Researcher: The site on small nuclear ribonucleoprotein G mixes greasy side chains, charges and exposed backbone along a strand and its trailing loop. How does a nanobody cover the first without leaving the polar groups unpartnered?

The target is: MAKGGPDLKRYMDKTLSLKLNGNRTVKGVLRGYDPFMNLVLDETTDPASSDKKMGMVIIRGNSVVQFEILDPLRF

The starting nanobody is: QVKLQESGGGLVQPGESLTLSCAVSVRVFKRYIMGWYRQAPGKQREMVASIAIDGRTKYLDSVKGRFTVSRDNTKNTVKLQMNSLKPEDTAIYYCNAHRQTWFNEEDYWGQGTQVTVSS

A model of the two together, with the target as the first chain:
Amino acid sequence: MAKGGPDLKRYMDKTLSLKLNGNRTVKGVLRGYDPFMNLVLDETTDPASSDKKMGMVIIRGNSVVQFEILDPLRF
Amino acid sequence: QVKLQESGGGLVQPGESLTLSCAVSVRVFKRYIMGWYRQAPGKQREMVASIAIDGRTKYLDSVKGRFTVSRDNTKNTVKLQMNSLKPEDTAIYYCNAHRQTWFNEEDYWGQGTQVTVSS
């Protein structure tokens, strides 16, 4: 990607897997974002806790180590 | 070097079935979202079916109920079962392997296999 970070608009309503600080992982559907990469996820689960359902959560951008898109992107 | 090789295309009559297969040589195949796309002459390429790394599938509305995508992470293959084929399914079908992370995008395509459904 251009080195200003990913274009989050492309990923609205897509399922993301986020790697967070402390080697934590969460999975959820992207519902919102801001210029600082703070994210609003819905249908959020914690795979390490047997997919414990967490509902809608806010993820602070500075906590995100990596993300990966789990749904296909159309052109 | 990454290679995607489609097979199983051909000429069939309306109502018949075909199975497309894609052999994929990527490191850590299970981390890629796999998809089938098609392109008919004079049209833009469109996604036909996709299967996520966790097995969830999505389909183009016009093929739902007729096409089934599957993956085998032990054989590094993706298949598209195409039933009840119609002339409008005529196209070159491409296999795609896609992975998007924070800093990297990997997007690999096969050379395509022709599917022709004649009257």

Modeller: The structures and the effects of each substitution are computed, not measured. Numbering is sequential along each chain, not an antibody scheme. Each trial modifies the parent, the best design so far.

Researcher: In what direction, if any, would Ile33Arg with Trp102Phe move binding?

Modeller: Downward, by prediction. In the parent, CDR1's Ile33 rests against target Leu70 and Asp71, and CDR3's Trp102 against target Pro6, Met37, Val64 and Phe67. The variant cannot be placed reliably. Either substitution might spoil nonpolar packing, and neither is kept.

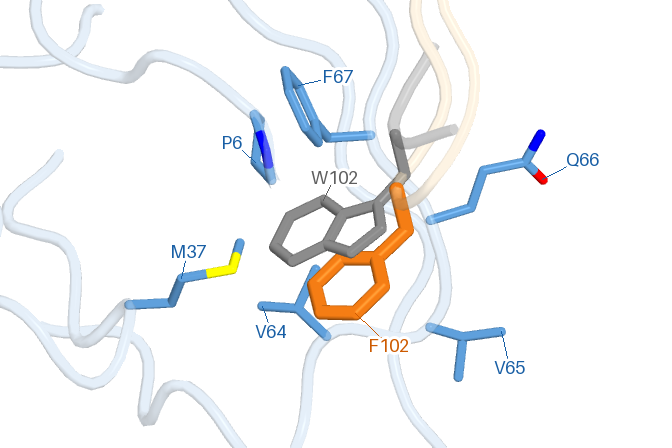
Trp102Phe, old side chain gray and new orange, with target residues including Pro6, Met37 and Phe67 in blue. In every panel, a dashed line is a polar contact in that particular model; a bond that most other predictions lack is treated as absent in the text.

Researcher: Is Arg31Trp with Glu105Phe likely to strengthen binding?

Modeller: No, it is predicted to weaken it. The parent's Arg31 forms a salt bridge with target Glu68, and its Glu105 grazes target Arg10. The new arrangement is uncertain, but aromatics presumably sacrifice charge complementarity.

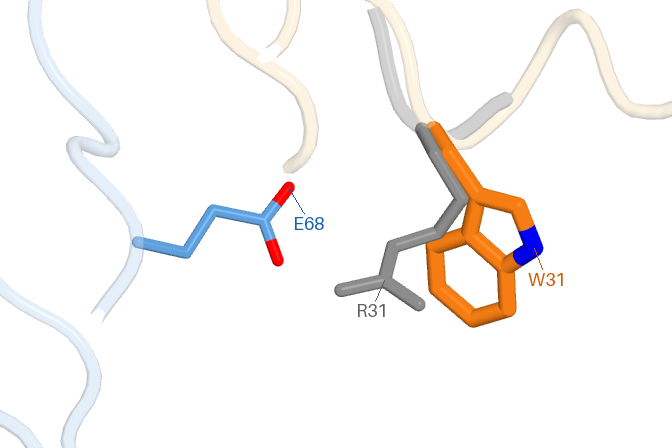
Arg31Trp, overlaid on the parent's pose, with target Glu68.

Researcher: Before I order Ile53Thr, does it hurt binding?

Modeller: No, it is predicted to be essentially neutral, so the parent stays. CDR2's Ile53 lies against target Leu70, which threonine hardly reaches, suggesting that this contact matters little.

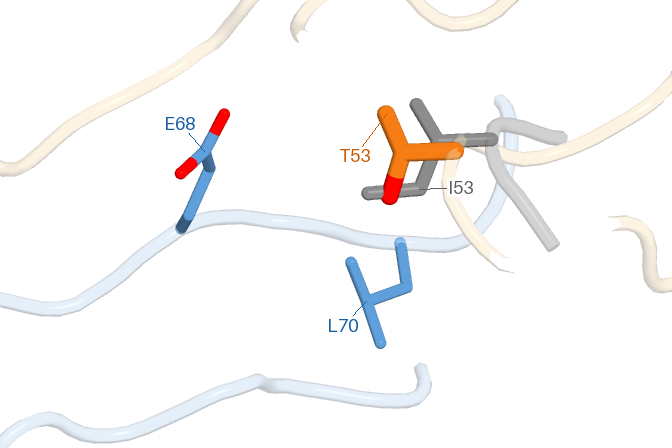
Ile53Thr with target Glu68 and Leu70.

Researcher: Is the Ala52Leu variant a stronger binder?

Modeller: No, it is modelled as weaker. The parent's Ala52 just brushes target Leu70. With leucine no dependable pose emerges, perhaps for lack of room.

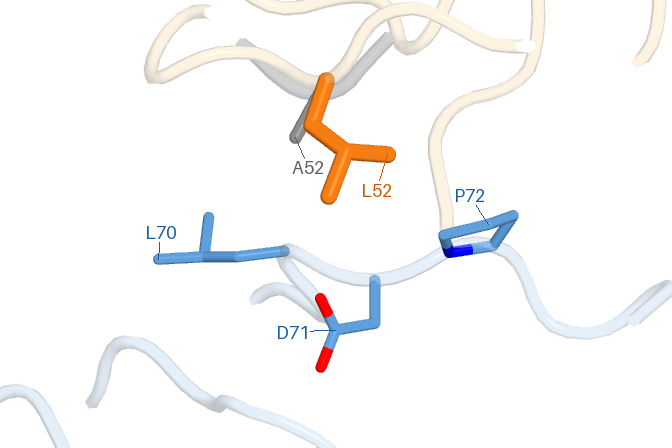
Ala52Leu with target Leu70, Asp71 and Pro72.

Researcher: Which way would Tyr59Trp with His98Tyr move binding?

Modeller: Downward, as computed. The parent's Tyr59 has no consistent target contact, while its His98 leans on target Leu73. Larger rings may fit poorly, but the variant's placement is unresolved and neither can be blamed alone.

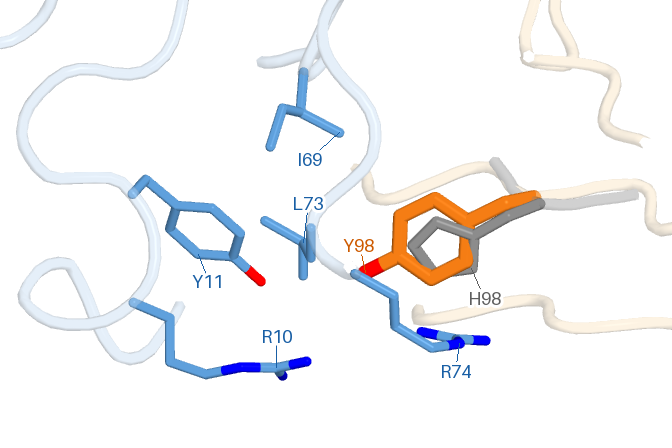
His98Tyr with target residues including Tyr11, Ile69 and Leu73.

Researcher: Is Arg99Pro with Thr101Leu likely to strengthen binding?

Modeller: No, weakening is expected. Both parent residues engage target Glu68, Arg99 by a salt bridge and Thr101 by packing. The new contacts are uncertain, but proline removes the charge and constrains the backbone.

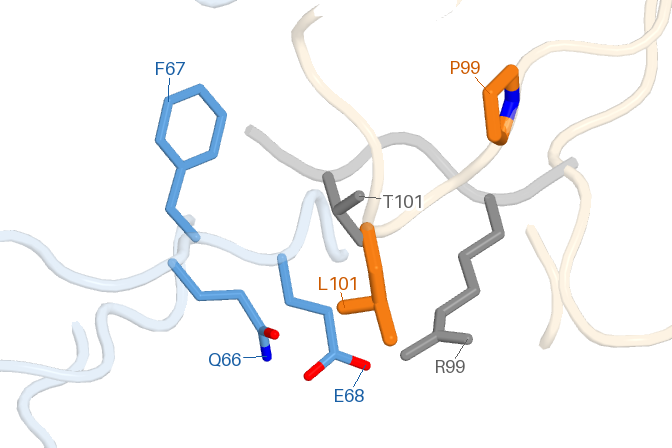
Arg99Pro and Thr101Leu with target Gln66, Phe67 and Glu68.

Researcher: Does Arg99Ala with Thr101Leu hurt binding?

Modeller: Yes, predicted binding suffers, again without a reliable pose. Proline therefore cannot be the whole explanation. Losing the bridge to target Glu68, putting leucine beside that acid, or both could account for these two trials.

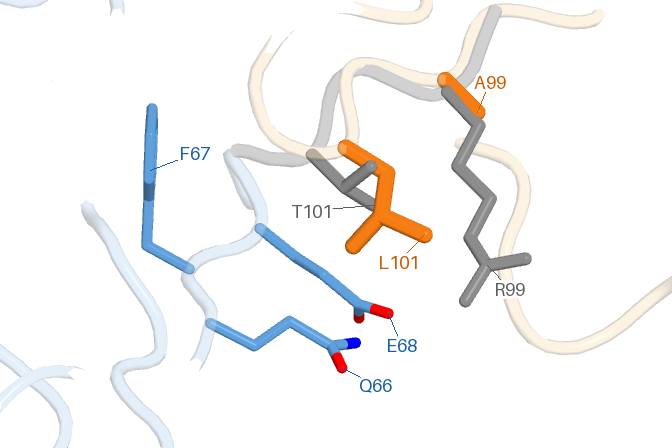
Arg99Ala and Thr101Leu with target Gln66, Phe67 and Glu68.

Researcher: Is the variant with Ile53Thr and Phe103Asp a stronger binder?

Modeller: Yes, far stronger by prediction, and it becomes the parent. Ile53Thr alone is neutral, which points to Phe103Asp. That position merely trades a glancing contact with target Met1 for one with Gln66. Nearby, however, the binder's Trp102 gains packing on target Val65 and a backbone hydrogen bond to Gln66, and its Arg99 packs against target Glu68. Replacing a perhaps exposed ring with a charge may help CDR3 settle.

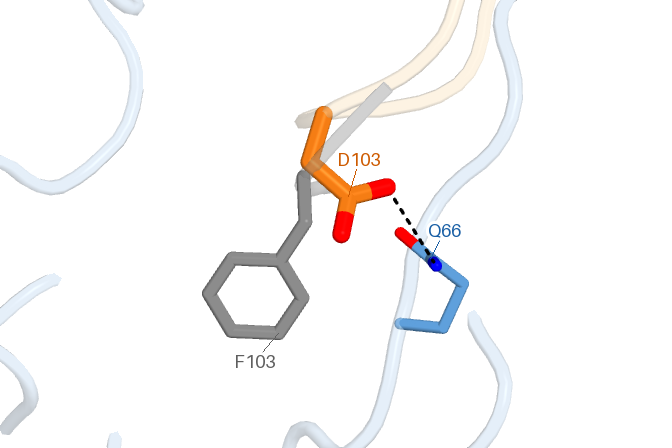
Phe103Asp with target Gln66.

Researcher: In what direction would Arg56Thr with Asp107Asn move binding?

Modeller: Upward, as modelled, and both carry forward. Two salt bridges disappear, from Arg56 to target Asp71 and from Asp107 to target Arg74. The threonine has no lasting contact, the asparagine skims target Leu73, and some packing on target Asp71 and Glu68 goes. In exchange, framework Tyr37 packs against target Leu73 and hydrogen-bonds to its backbone, while framework Arg45 meets target Phe75. Those gains may outweigh the losses, though neither substitution earns separate credit.

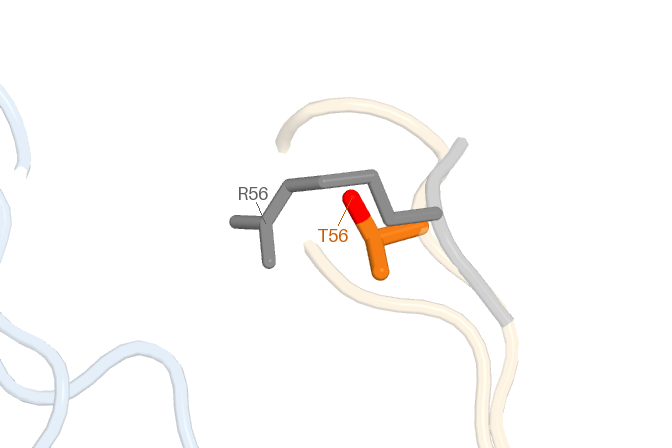
Arg56Thr, with the old binder overlaid on the new pose and no target residue close enough to draw.

Researcher: Is Ser50Tyr with Trp102Glu likely to strengthen binding?

Modeller: No, predicted binding falls sharply, with no trustworthy pose. The parent's Ser50 sits against target Pro72, where tyrosine may be too bulky. Glutamate would bring a charge to the nonpolar patch of target Pro6, Met37 and Phe67. Either could be responsible.

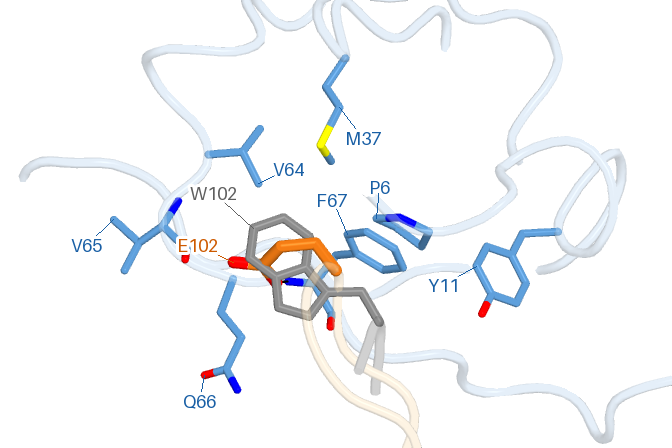
Trp102Glu with target residues including Pro6, Met37 and Phe67.

Researcher: Before I order Ala52Ser, does it hurt binding?

Modeller: No, it is predicted to help, and joins the parent. Where alanine only brushes target Leu70, serine hydrogen-bonds to its backbone. A small hydroxyl apparently finds a partner where leucine does not fit.

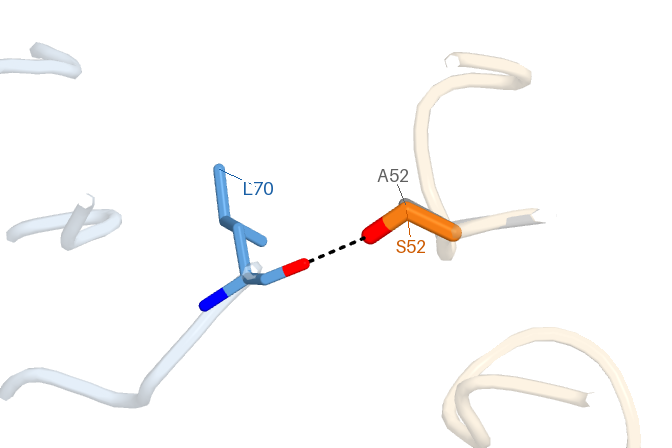
Ala52Ser with target Leu70.

Researcher: Is the variant with Asn96His and Trp102Gln stronger?

Modeller: No, it is computed to be weaker. The binder's His96 packs against target Leu73 more than asparagine does, but its His98 loses that contact. Its Gln102 keeps the backbone pairing with target Phe67 and adds hydrogen bonds, yet loses target Met37 and Val64. Binder Glu105 also gains a salt bridge to target Arg10. The polar gains seemingly cannot repay the lost packing.

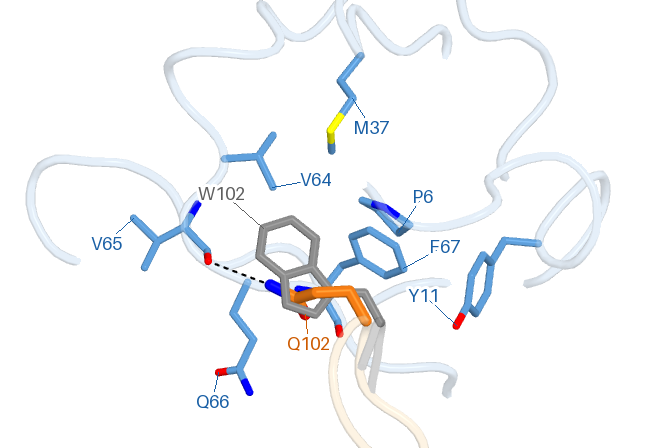
Trp102Gln with target residues including Met37, Val64 and Phe67.

Researcher: Which way would Ile33Trp move binding?

Modeller: Steeply downward, by prediction. The parent's Ile33 fits against target Leu70, and the variant has no credible placement. Crowding is plausible, and would also fit the earlier trial with arginine here.

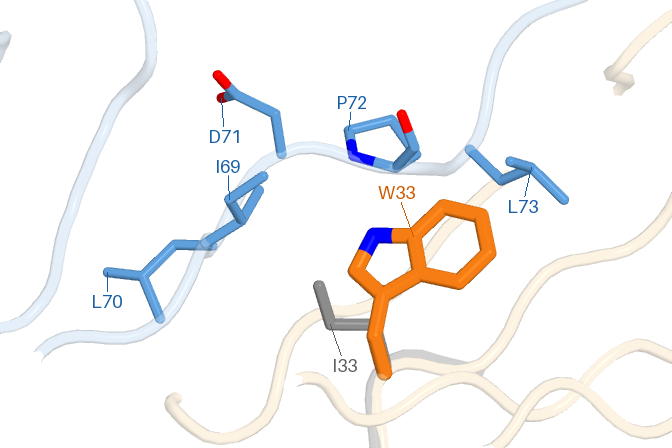
Ile33Trp, overlaid on the parent's pose, with target Ile69 through Leu73.

Researcher: Is Gln100Met likely to strengthen binding?

Modeller: No, it is expected to weaken it greatly. The parent's Gln100 hydrogen-bonds to target Tyr11, and both packs against and pairs backbones with target Ile69. The variant's geometry is uncertain, but methionine is similar in size, so the missing amide probably matters.

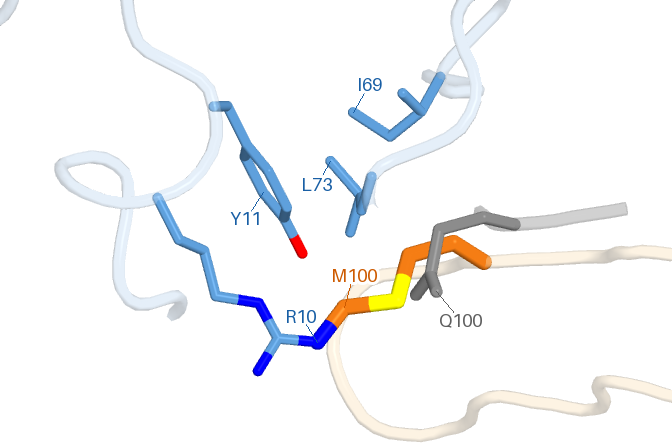
Gln100Met with target Arg10, Tyr11, Ile69 and Leu73.

Researcher: Does Ser52Pro with Gln100Asn hurt binding?

Modeller: Yes, modelled binding suffers. Proline loses the hydrogen bond to target Leu70. Asparagine retains the contacts with target Ile69 but loses the bond to Tyr11, presumably being too short. New contacts from binder His98 to target Asp71 and Pro72, and from binder Glu105 to target Arg10, apparently do not compensate.

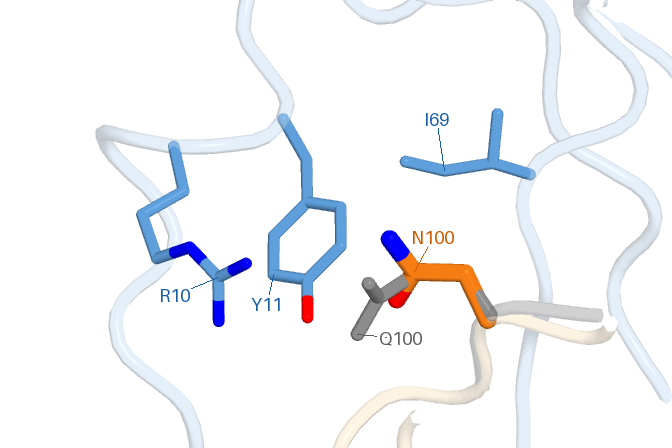
Gln100Asn with target Arg10, Tyr11 and Ile69.

Researcher: Is the variant with Ser50Asn and Thr101Asn a stronger binder?

Modeller: No, it is predicted to be far weaker. The parent's Ser50 meets target Pro72, while its Thr101 lies against target Gln66 and Glu68 and makes a backbone hydrogen bond to Tyr11. Without a reliable pose, the contacts cannot explain which asparagine is costly.

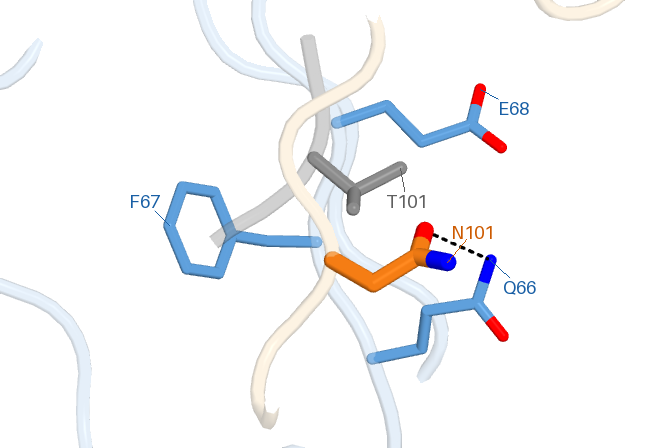
Thr101Asn with target Gln66, Phe67 and Glu68.

Researcher: Which design comes out best?

Modeller: The one carrying Ala52Ser, Ile53Thr, Arg56Thr, Phe103Asp and Asp107Asn. It is predicted to bind far better than the start, with a confidently modelled interface.

Its sequence is: QVKLQESGGGLVQPGESLTLSCAVSVRVFKRYIMGWYRQAPGKQREMVASISTDGTTKYLDSVKGRFTVSRDNTKNTVKLQMNSLKPEDTAIYYCNAHRQTWDNEENYWGQGTQVTVSS

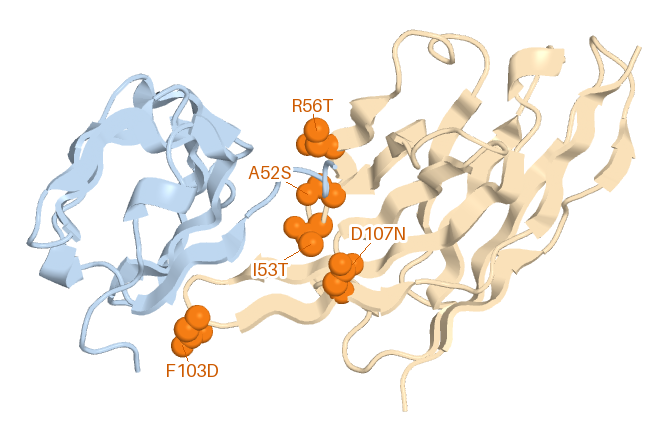
The final complex, target pale blue and binder pale orange, with side chains that differ from the start as orange spheres.

Researcher: What does this target want from a binder?

Modeller: The predictions favor a CDR3 that pairs backbones with target Phe67 and Ile69. Its Trp102 supplies a large ring for the nonpolar patch, Gln100 an amide reaching target Tyr11, and Arg99 a positive charge for target Glu68, alongside compact Thr101 and aspartate rather than phenylalanine at 103.

Along the target's loop, they favor modest binder side chains: aliphatic Ile33 and hydrogen-bonding Ser52 at target Leu70, and Ser50 at target Pro72. The binder's Tyr37, Arg45, His98 and Trp109 cover target Leu73 and Phe75, while its Asp54 and Lys58 pair with target Lys27 and Asp71.

They disfavor bulk at binder positions 33 and 52 and losing the amide at 100. Replacing 50, 99, 101 or 102 also looks risky, though that evidence comes only from paired substitutions.